Q: Which surface does the binder cover on this target, the energy transducer TonB from Burkholderiales?

Target sequence: MASHRFSLALTGSLLATLAFTTAVPAQAQTAQAAAVSSAETPKAYKVDAARHIYRVYADKIFKGKLPPLVHAIVVLEVDLDANGQVRDILMIRVPTHAPDVTATVRKMIQAASPLPAPRRLGGTKFTEVWLVDKSGRFQLDTLTEGQL

Starting nanobody: DVQLVESGGGSVQAGGSLRLSCAASGKLPDSAIRGWFRQAPGKEREGVAAGMAISSLRYYADSVKGRFTVSLDNAENTVYLQMNSLKPEDTALYYCAADLSLYGLGLDPSHYDYWGQGTQVTVSS

Modelled complex:
Amino acid sequence: MASHRFSLALTGSLLATLAFTTAVPAQAQTAQAAAVSSAETPKAYKVDAARHIYRVYADKIFKGKLPPLVHAIVVLEVDLDANGQVRDILMIRVPTHAPDVTATVRKMIQAASPLPAPRRLGGTKFTEVWLVDKSGRFQLDTLTEGQL
Amino acid sequence: DVQLVESGGGSVQAGGSLRLSCAASGKLPDSAIRGWFRQAPGKEREGVAAGMAISSLRYYADSVKGRFTVSLDNAENTVYLQMNSLKPEDTALYYCAADLSLYGLGLDPSHYDYWGQGTQVTVSS
């Protein structure tokens, strides 16, 4: 029982411990090169901001049309300085049944800072609607593919 | 405190169109979900359509998709239901409703806080 089962454990365990270098994987891929938006209106800037968020979180986008009942909707306003740094996030409406979604969305926006610099607007604000599926994947209303 | 008043109901022949309106007595936030429901005699109230002014998303019951359109005029505090290609099965008392609790965009009547009195739609064959 012990000897032939044990003959494999030493090499496997040591390889697993050497994989501790994987404990270095950066959690945040948010430190991308700062982009500059050429938008001349807050409405046009909102599209650039949404595309940036989609680029940062490409693996979390809900692809295709949303299901008949969207699990959670977060309505918020993002306040930016002229360099695209997030100054504040005002939660306008939050899903009372899913406070974890609200907290996650706040953290995702903060981690996506800086957004593209709103060069032609200076500091700016925009409203966004986060449409969050029960899988945790999302669409932004600005770029939504619609609902079934 | 918020009162919803429907209008635009009436009688039409099958294939006809009607446009319902629902005015709110006070300003609702842009994030309020505005819904349309209906109840036929002897049936339970069922959802028809919903939307919100701050979002481009609209949700429709399968039975009305492609025939009905919900739209919102936030400046007038009004939600509309354009009903085209009407069928006798669409005959019902139509209610508008508002959800300020934001349970998700859908047609579950238990999620709606405010309700109108209803407007009758009758579709003859």

A: It covers strands bearing the target's Ile73, Val75, Arg93 and Val129, plus loops around Val70, His97 and Asp141. Numbering is sequential along each chain, not an antibody scheme. All structures here, and all verdicts on whether a replacement helps or harms binding, come from computation rather than measurement. Each step is compared with the baseline, the best design so far.

Q: The binder's Ser55, in CDR2, hydrogen-bonds to the target's Asp141. What does S55R do?

A: It comes out behind in the prediction, so the baseline stays. The variant cannot be placed reliably on the target. Arginine could pair with aspartate, but may be too bulky here.

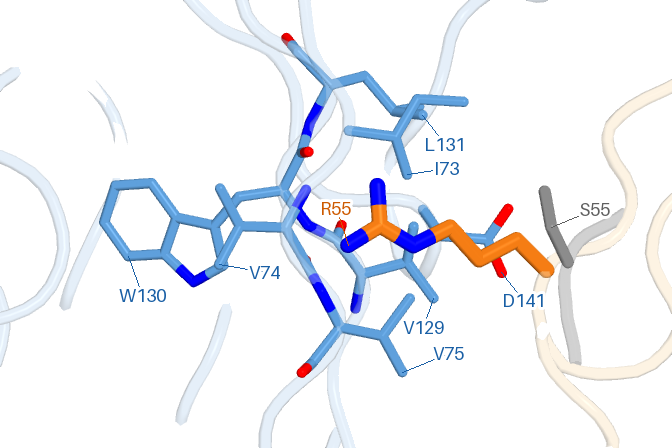
S55R is overlaid on the earlier pose near Val129 and Asp141, with the old side chain gray, the new one orange and target residues blue. The close-ups each come from a single predicted structure, whose polar contacts are dashed; the text counts only contacts that most of the models share.

Q: In CDR3, Leu105 lightly brushes the target's Pro68 to Val70, Ile73 and Gln147. What about L105V?

A: The modelled interface is about as good, and leucine stays. Valine grazes the target's Val70 and His71, while the binder's Tyr103 meets His97. A smaller hydrophobic residue seems tolerable at this loose contact.

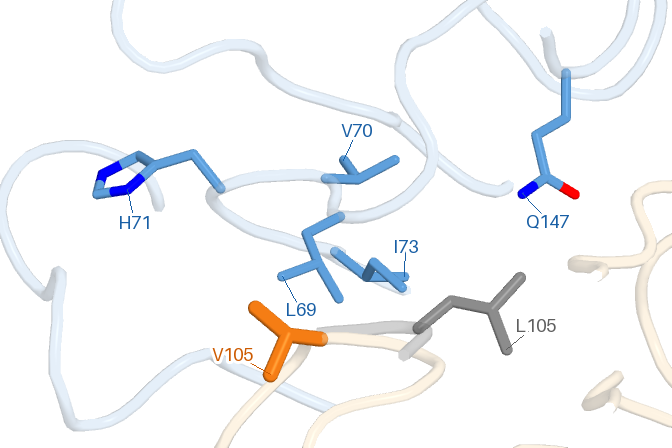
L105V is shown beside the target's Val70, His71 and Ile73.

Q: Leu102 in CDR3 rests against the target's Ile73 and Arg93. How does L102K fare?

A: It is more likely to bind, by the model, and becomes the baseline. Lys102 hydrogen-bonds through its backbone to the target's His97, which Tyr103 also touches, and the binder's Leu105 gains a backbone bond with Val70. The benefit may come from the loop resettling, since no salt bridge appears.

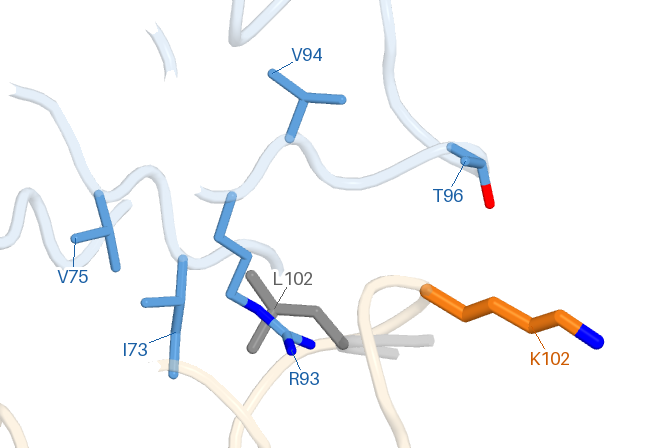
L102K is shown with the target's Ile73, Arg93 and Thr96.

Q: Next come M52Q, I54E and S55A together. In CDR2, Met52 contacts the target's Ile73, Ile54 lies against Val75, Thr127 and Val129, and Ser55 bonds to Asp141. What happens?

A: The variant falls far behind in the prediction and is dropped. No dependable pose emerges. Putting polar and charged groups against a largely hydrophobic patch is a plausible cause, though no single replacement can be blamed.

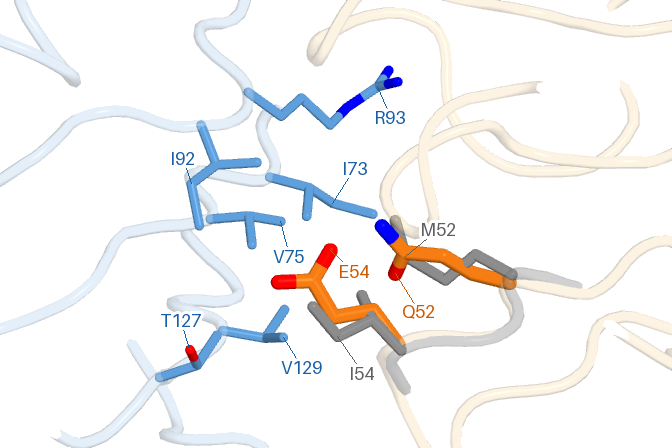
I54E and M52Q are overlaid on the earlier pose near the target's Ile73, Val75 and Val129.

Q: The binder's Ser56 hydrogen-bonds to Asp141, its Asp99 has a salt bridge and backbone bond to Arg93, and its Ser101 skims the target from Arg93 to Thr96. What do S56T, D99Q and S101N do?

A: The modelled interface improves, and all three enter the baseline. Thr56 keeps the bonds to Asp141 and nestles against it. Gln99 hydrogen-bonds to Arg93 without the salt bridge, while Asn101 leans on Arg93 and pairs backbones with the target's Thr96. Slightly larger polar residues may fit more closely, but their contributions cannot be separated.

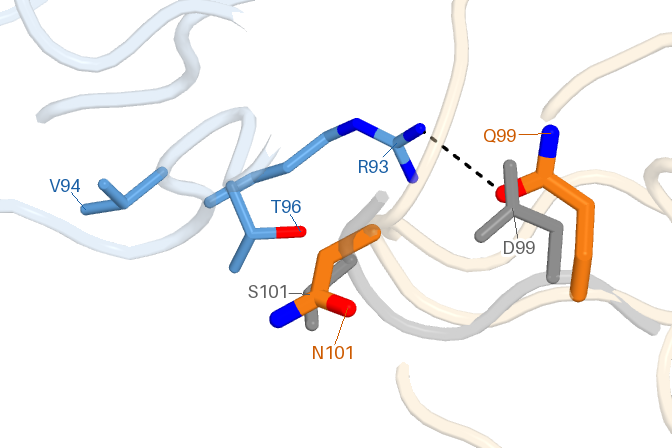
S101N and D99Q are shown with the target's Arg93, Val94 and Thr96.

Q: In CDR3, Lys102 bonds to the target's His97, Leu105 holds Val70 and bonds to Gln147, and Gly106 grazes Pro68 and Leu69. What about K102E, L105I and G106T?

A: This combination is much less likely to bind, by the model, and is set aside. Glu102 lies against the target's Pro95 and Thr96, while Ile105 and Thr106 make only faint contact. Backbone bonds from the binder's Leu100 to Arg93 and Asn101 to Thr96 also vanish. The charge reversal or the branched side chains could be distorting the loop.

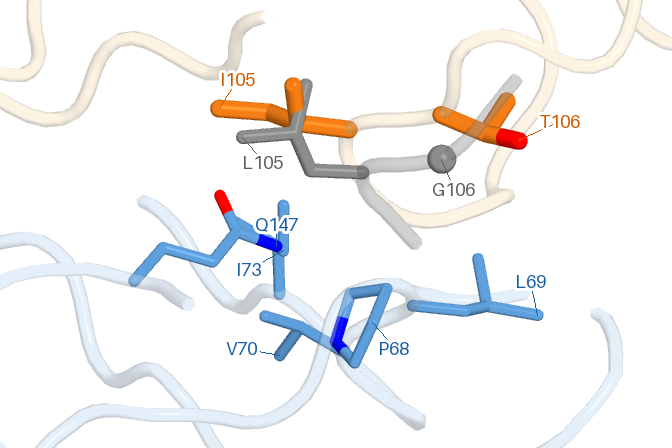
L105I and G106T are shown near the target's Pro68, Leu69 and Val70.

Q: Leu100 in CDR3 bonds to the target's Arg93 through its backbone. How does L100T compare?

A: The modelled interface deteriorates, so leucine remains. Thr100 keeps that bond, though the binder's Ile54 loses touch with Val129. The contacts do not clearly explain the decline; leucine may help support the loop.

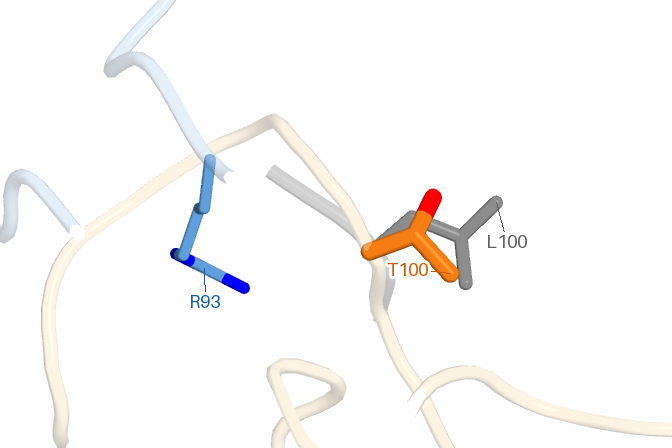
L100T is shown beside the target's Arg93.

Q: Ser55 in the binder still hydrogen-bonds to the target's Asp141. What does S55G do?

A: Glycine comes out ahead in the prediction and joins the baseline. It only brushes Asp141, and the binder's Ile54 again loses Val129. However, the binder's Leu57 gains a backbone bond to Asp141, and its Asn101 bonds to Val94's backbone. Together with the arginine result, this suggests that room or flexibility matters more here than serine's bond.

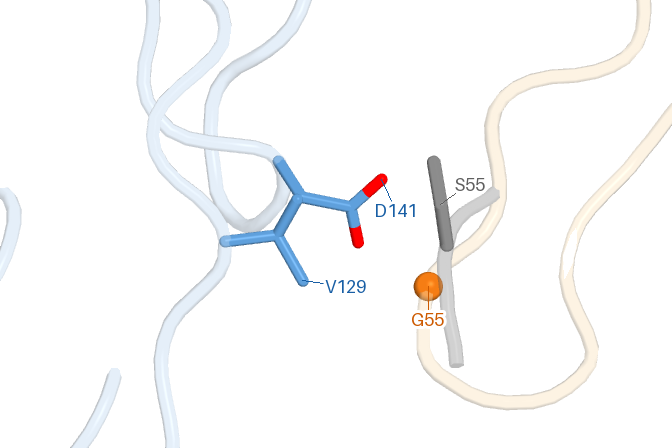
S55G is shown with the target's Val129 and Asp141.

Q: Gly104 in CDR3 sits lightly against the target's Leu69 to Ile73 and His97. What about G104K?

A: The prediction puts it far behind, and glycine is kept. Lysine reaches the target's Leu69 and His97, but the binder's Leu100 and Asn101 lose contacts with Arg93, and Thr56 fits less snugly against Asp141. Accommodating a side chain probably displaces the loop.

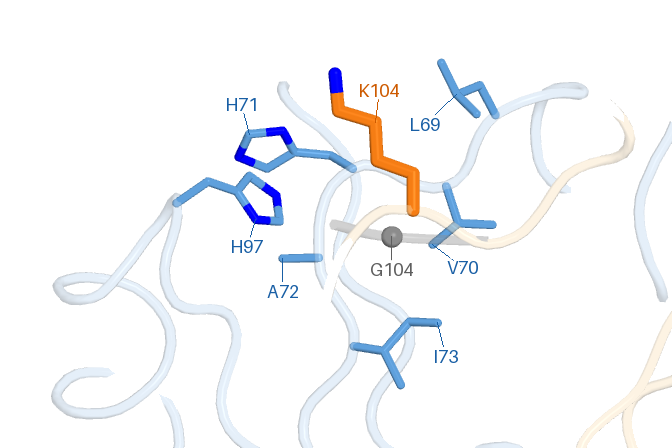
G104K is shown among the target's Leu69, His71 and His97.

Q: The binder's Tyr59, in CDR2, lies against the target's Pro68 and Gln147. How does Y59I fare?

A: By the model it is more likely to bind, making it the new baseline. Ile59 retains the Gln147 contact, and neighbouring framework residue Tyr60 gains a backbone bond to Gln147. The binder's Leu105 side chain shifts from Val70 to Ile73. Removing the ring may let the backbone approach more closely.

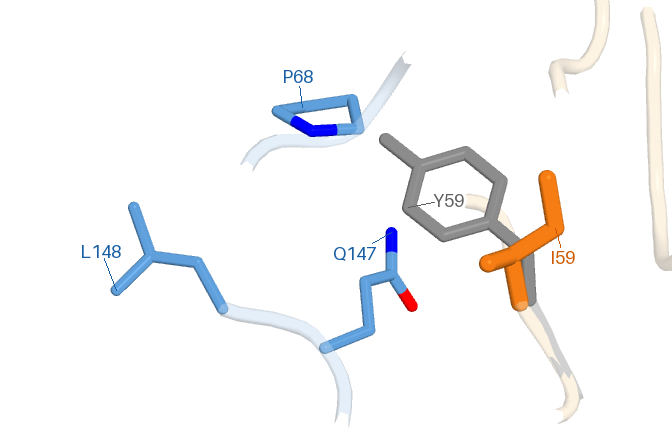
Y59I is shown with the target's Pro68, Gln147 and Leu148.

Q: In CDR1, Ile33 presses against the target's Arg93. What does I33V do?

A: The prediction is essentially level, so isoleucine stays. Valine only skims Arg93 and Ile73, and the binder's Asn101 loses its Val94 bond. New contacts, including the binder's Leu105 with Val70 and His111 with Leu69, may compensate.

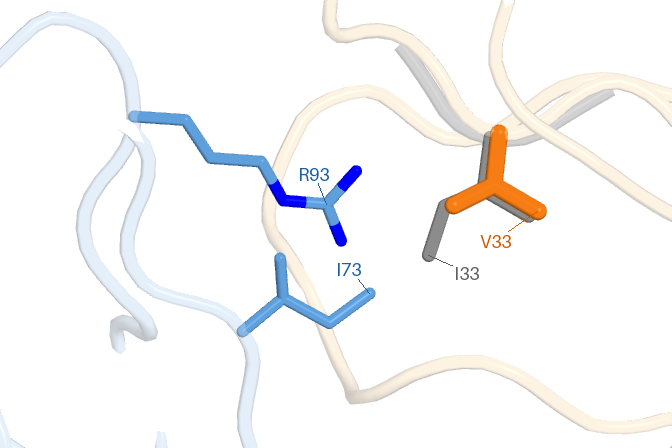
I33V is shown beside the target's Ile73 and Arg93.

Q: The binder's Gly104 now shares a backbone hydrogen bond with the target's His71. What about G104S?

A: The modelled interface deteriorates sharply, and the baseline stands. Serine bonds to the backbone of Val70 and His71, but the binder's Tyr60 loses Gln147, and its Asn101 loses contacts with Arg93 and Val94. Since both small and large replacements fare badly, the loop probably needs glycine's compactness or backbone freedom.

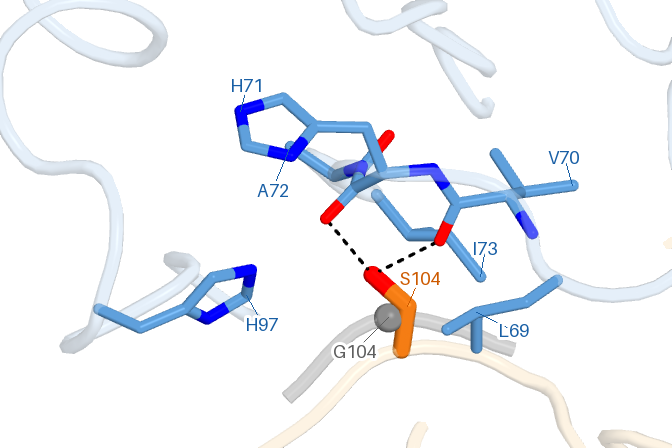
G104S is shown near the target's Val70 and His71.

Q: In CDR3, the backbones of Lys102 and Tyr103 bond to the target's His97 and Arg93 respectively, and Gly106 brushes Pro68 and Leu69. What follows from K102R, Y103L and G106K?

A: The variant is far less likely to bind, by the model, and is not kept. Arg102 touches the target's Thr96 instead of bonding to His97, Leu103 keeps the Arg93 bond and meets His97, and Lys106 rests on Leu69. The binder's Leu100 and Asn101 lose Arg93 contacts. The loop seems disturbed, though the responsible replacement is unclear.

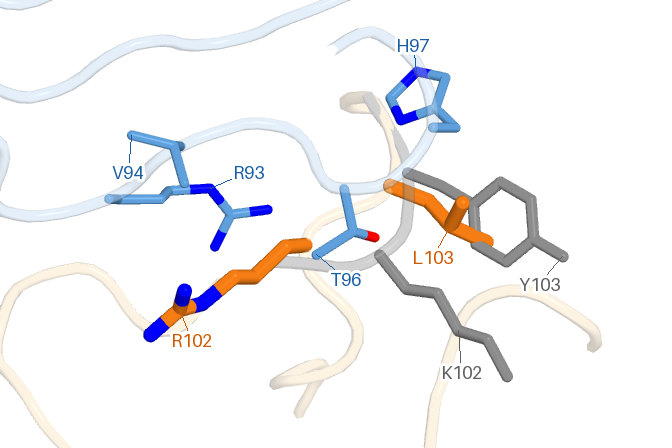
K102R and Y103L are shown with the target's Arg93, Thr96 and His97.

Q: Ile54 in CDR2 sits against the target's Val75 and Thr127. How does I54L compare?

A: It neither gains nor loses appreciably in the prediction, so Ile54 remains. Leucine touches the patch more lightly, while the binder's Met52 picks up Val75 and Val129. These hydrophobic neighbours appear able to share the job.

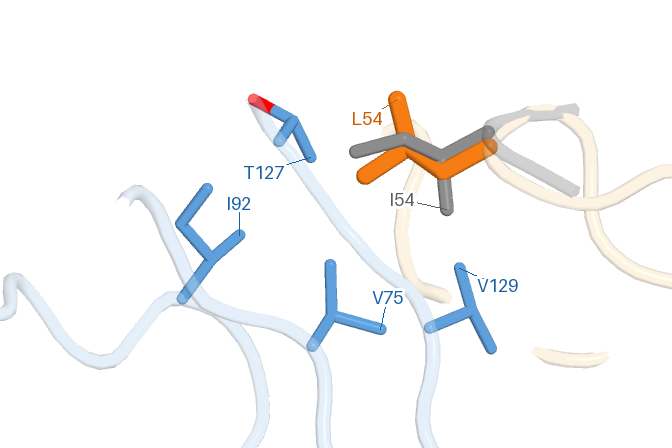
I54L is shown near the target's Val75, Ile92 and Val129.

Q: The binder's Leu105 pairs backbones with the target's Val70 and leans on Ile73. What does L105D do?

A: It comes out far behind in the prediction and is discarded. Aspartate loses both interactions, merely grazing Leu69 and Val70. The binder's Met52 moves from Ile73 to Val75, and its Thr56 and Leu57 lose close contacts. Given that valine is tolerated earlier, charge in these hydrophobic surroundings is the likely problem.

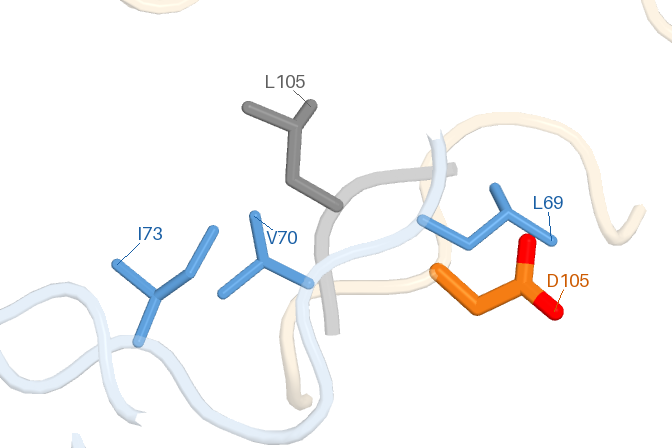
L105D is shown with the target's Leu69, Val70 and Ile73.

Q: Which design is best overall?

A: The one from the Y59I step, carrying S55G, S56T, Y59I, D99Q, S101N and L102K. It comes out far ahead of the start in the prediction, with a confidently modelled interface.

Its sequence is: DVQLVESGGGSVQAGGSLRLSCAASGKLPDSAIRGWFRQAPGKEREGVAAGMAIGTLRIYADSVKGRFTVSLDNAENTVYLQMNSLKPEDTALYYCAAQLNKYGLGLDPSHYDYWGQGTQVTVSS

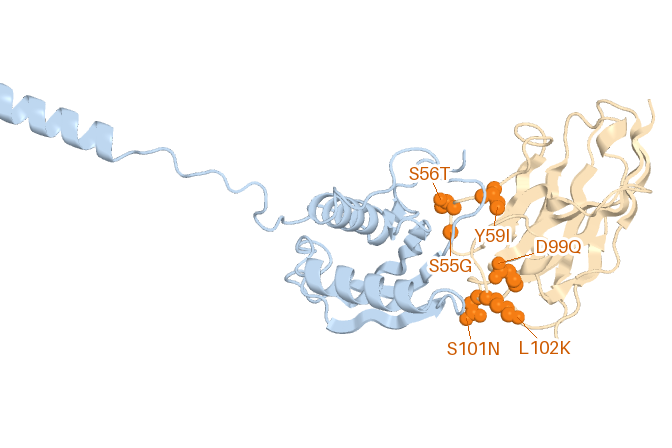
The final complex shows the target in pale blue and the binder in pale orange, with side chains that differ from the start as orange spheres.

Q: What does this target want from a binder?

A: The predictions favor a CDR3 whose backbone hydrogen-bonds to the target's Val70, His71, Arg93, Thr96 and His97. In the binder, that goes with leucine at 100, lysine at 102, glycine at 104 and a hydrophobic residue at 105. Gln99 and Asn101, favored as a set with Thr56, surround the target's Arg93 together with the binder's Ser31 and Ile33.

In CDR2, they favor hydrophobic residues at 52 and 54 over the target's Ile73 and Val75, glycine at 55, a hydroxyl at 56 for Asp141, and isoleucine over tyrosine at 59 beside Gln147. The binder's Leu57, Tyr60 and Lys65 hold the target's tail.

They disfavor arginine at 55, threonine at 100, a side chain at 104, aspartate at 105 and, less certainly, polar residues at 52 and 54. A new local contact is a poor trade in these models when it costs the surrounding backbone bonds.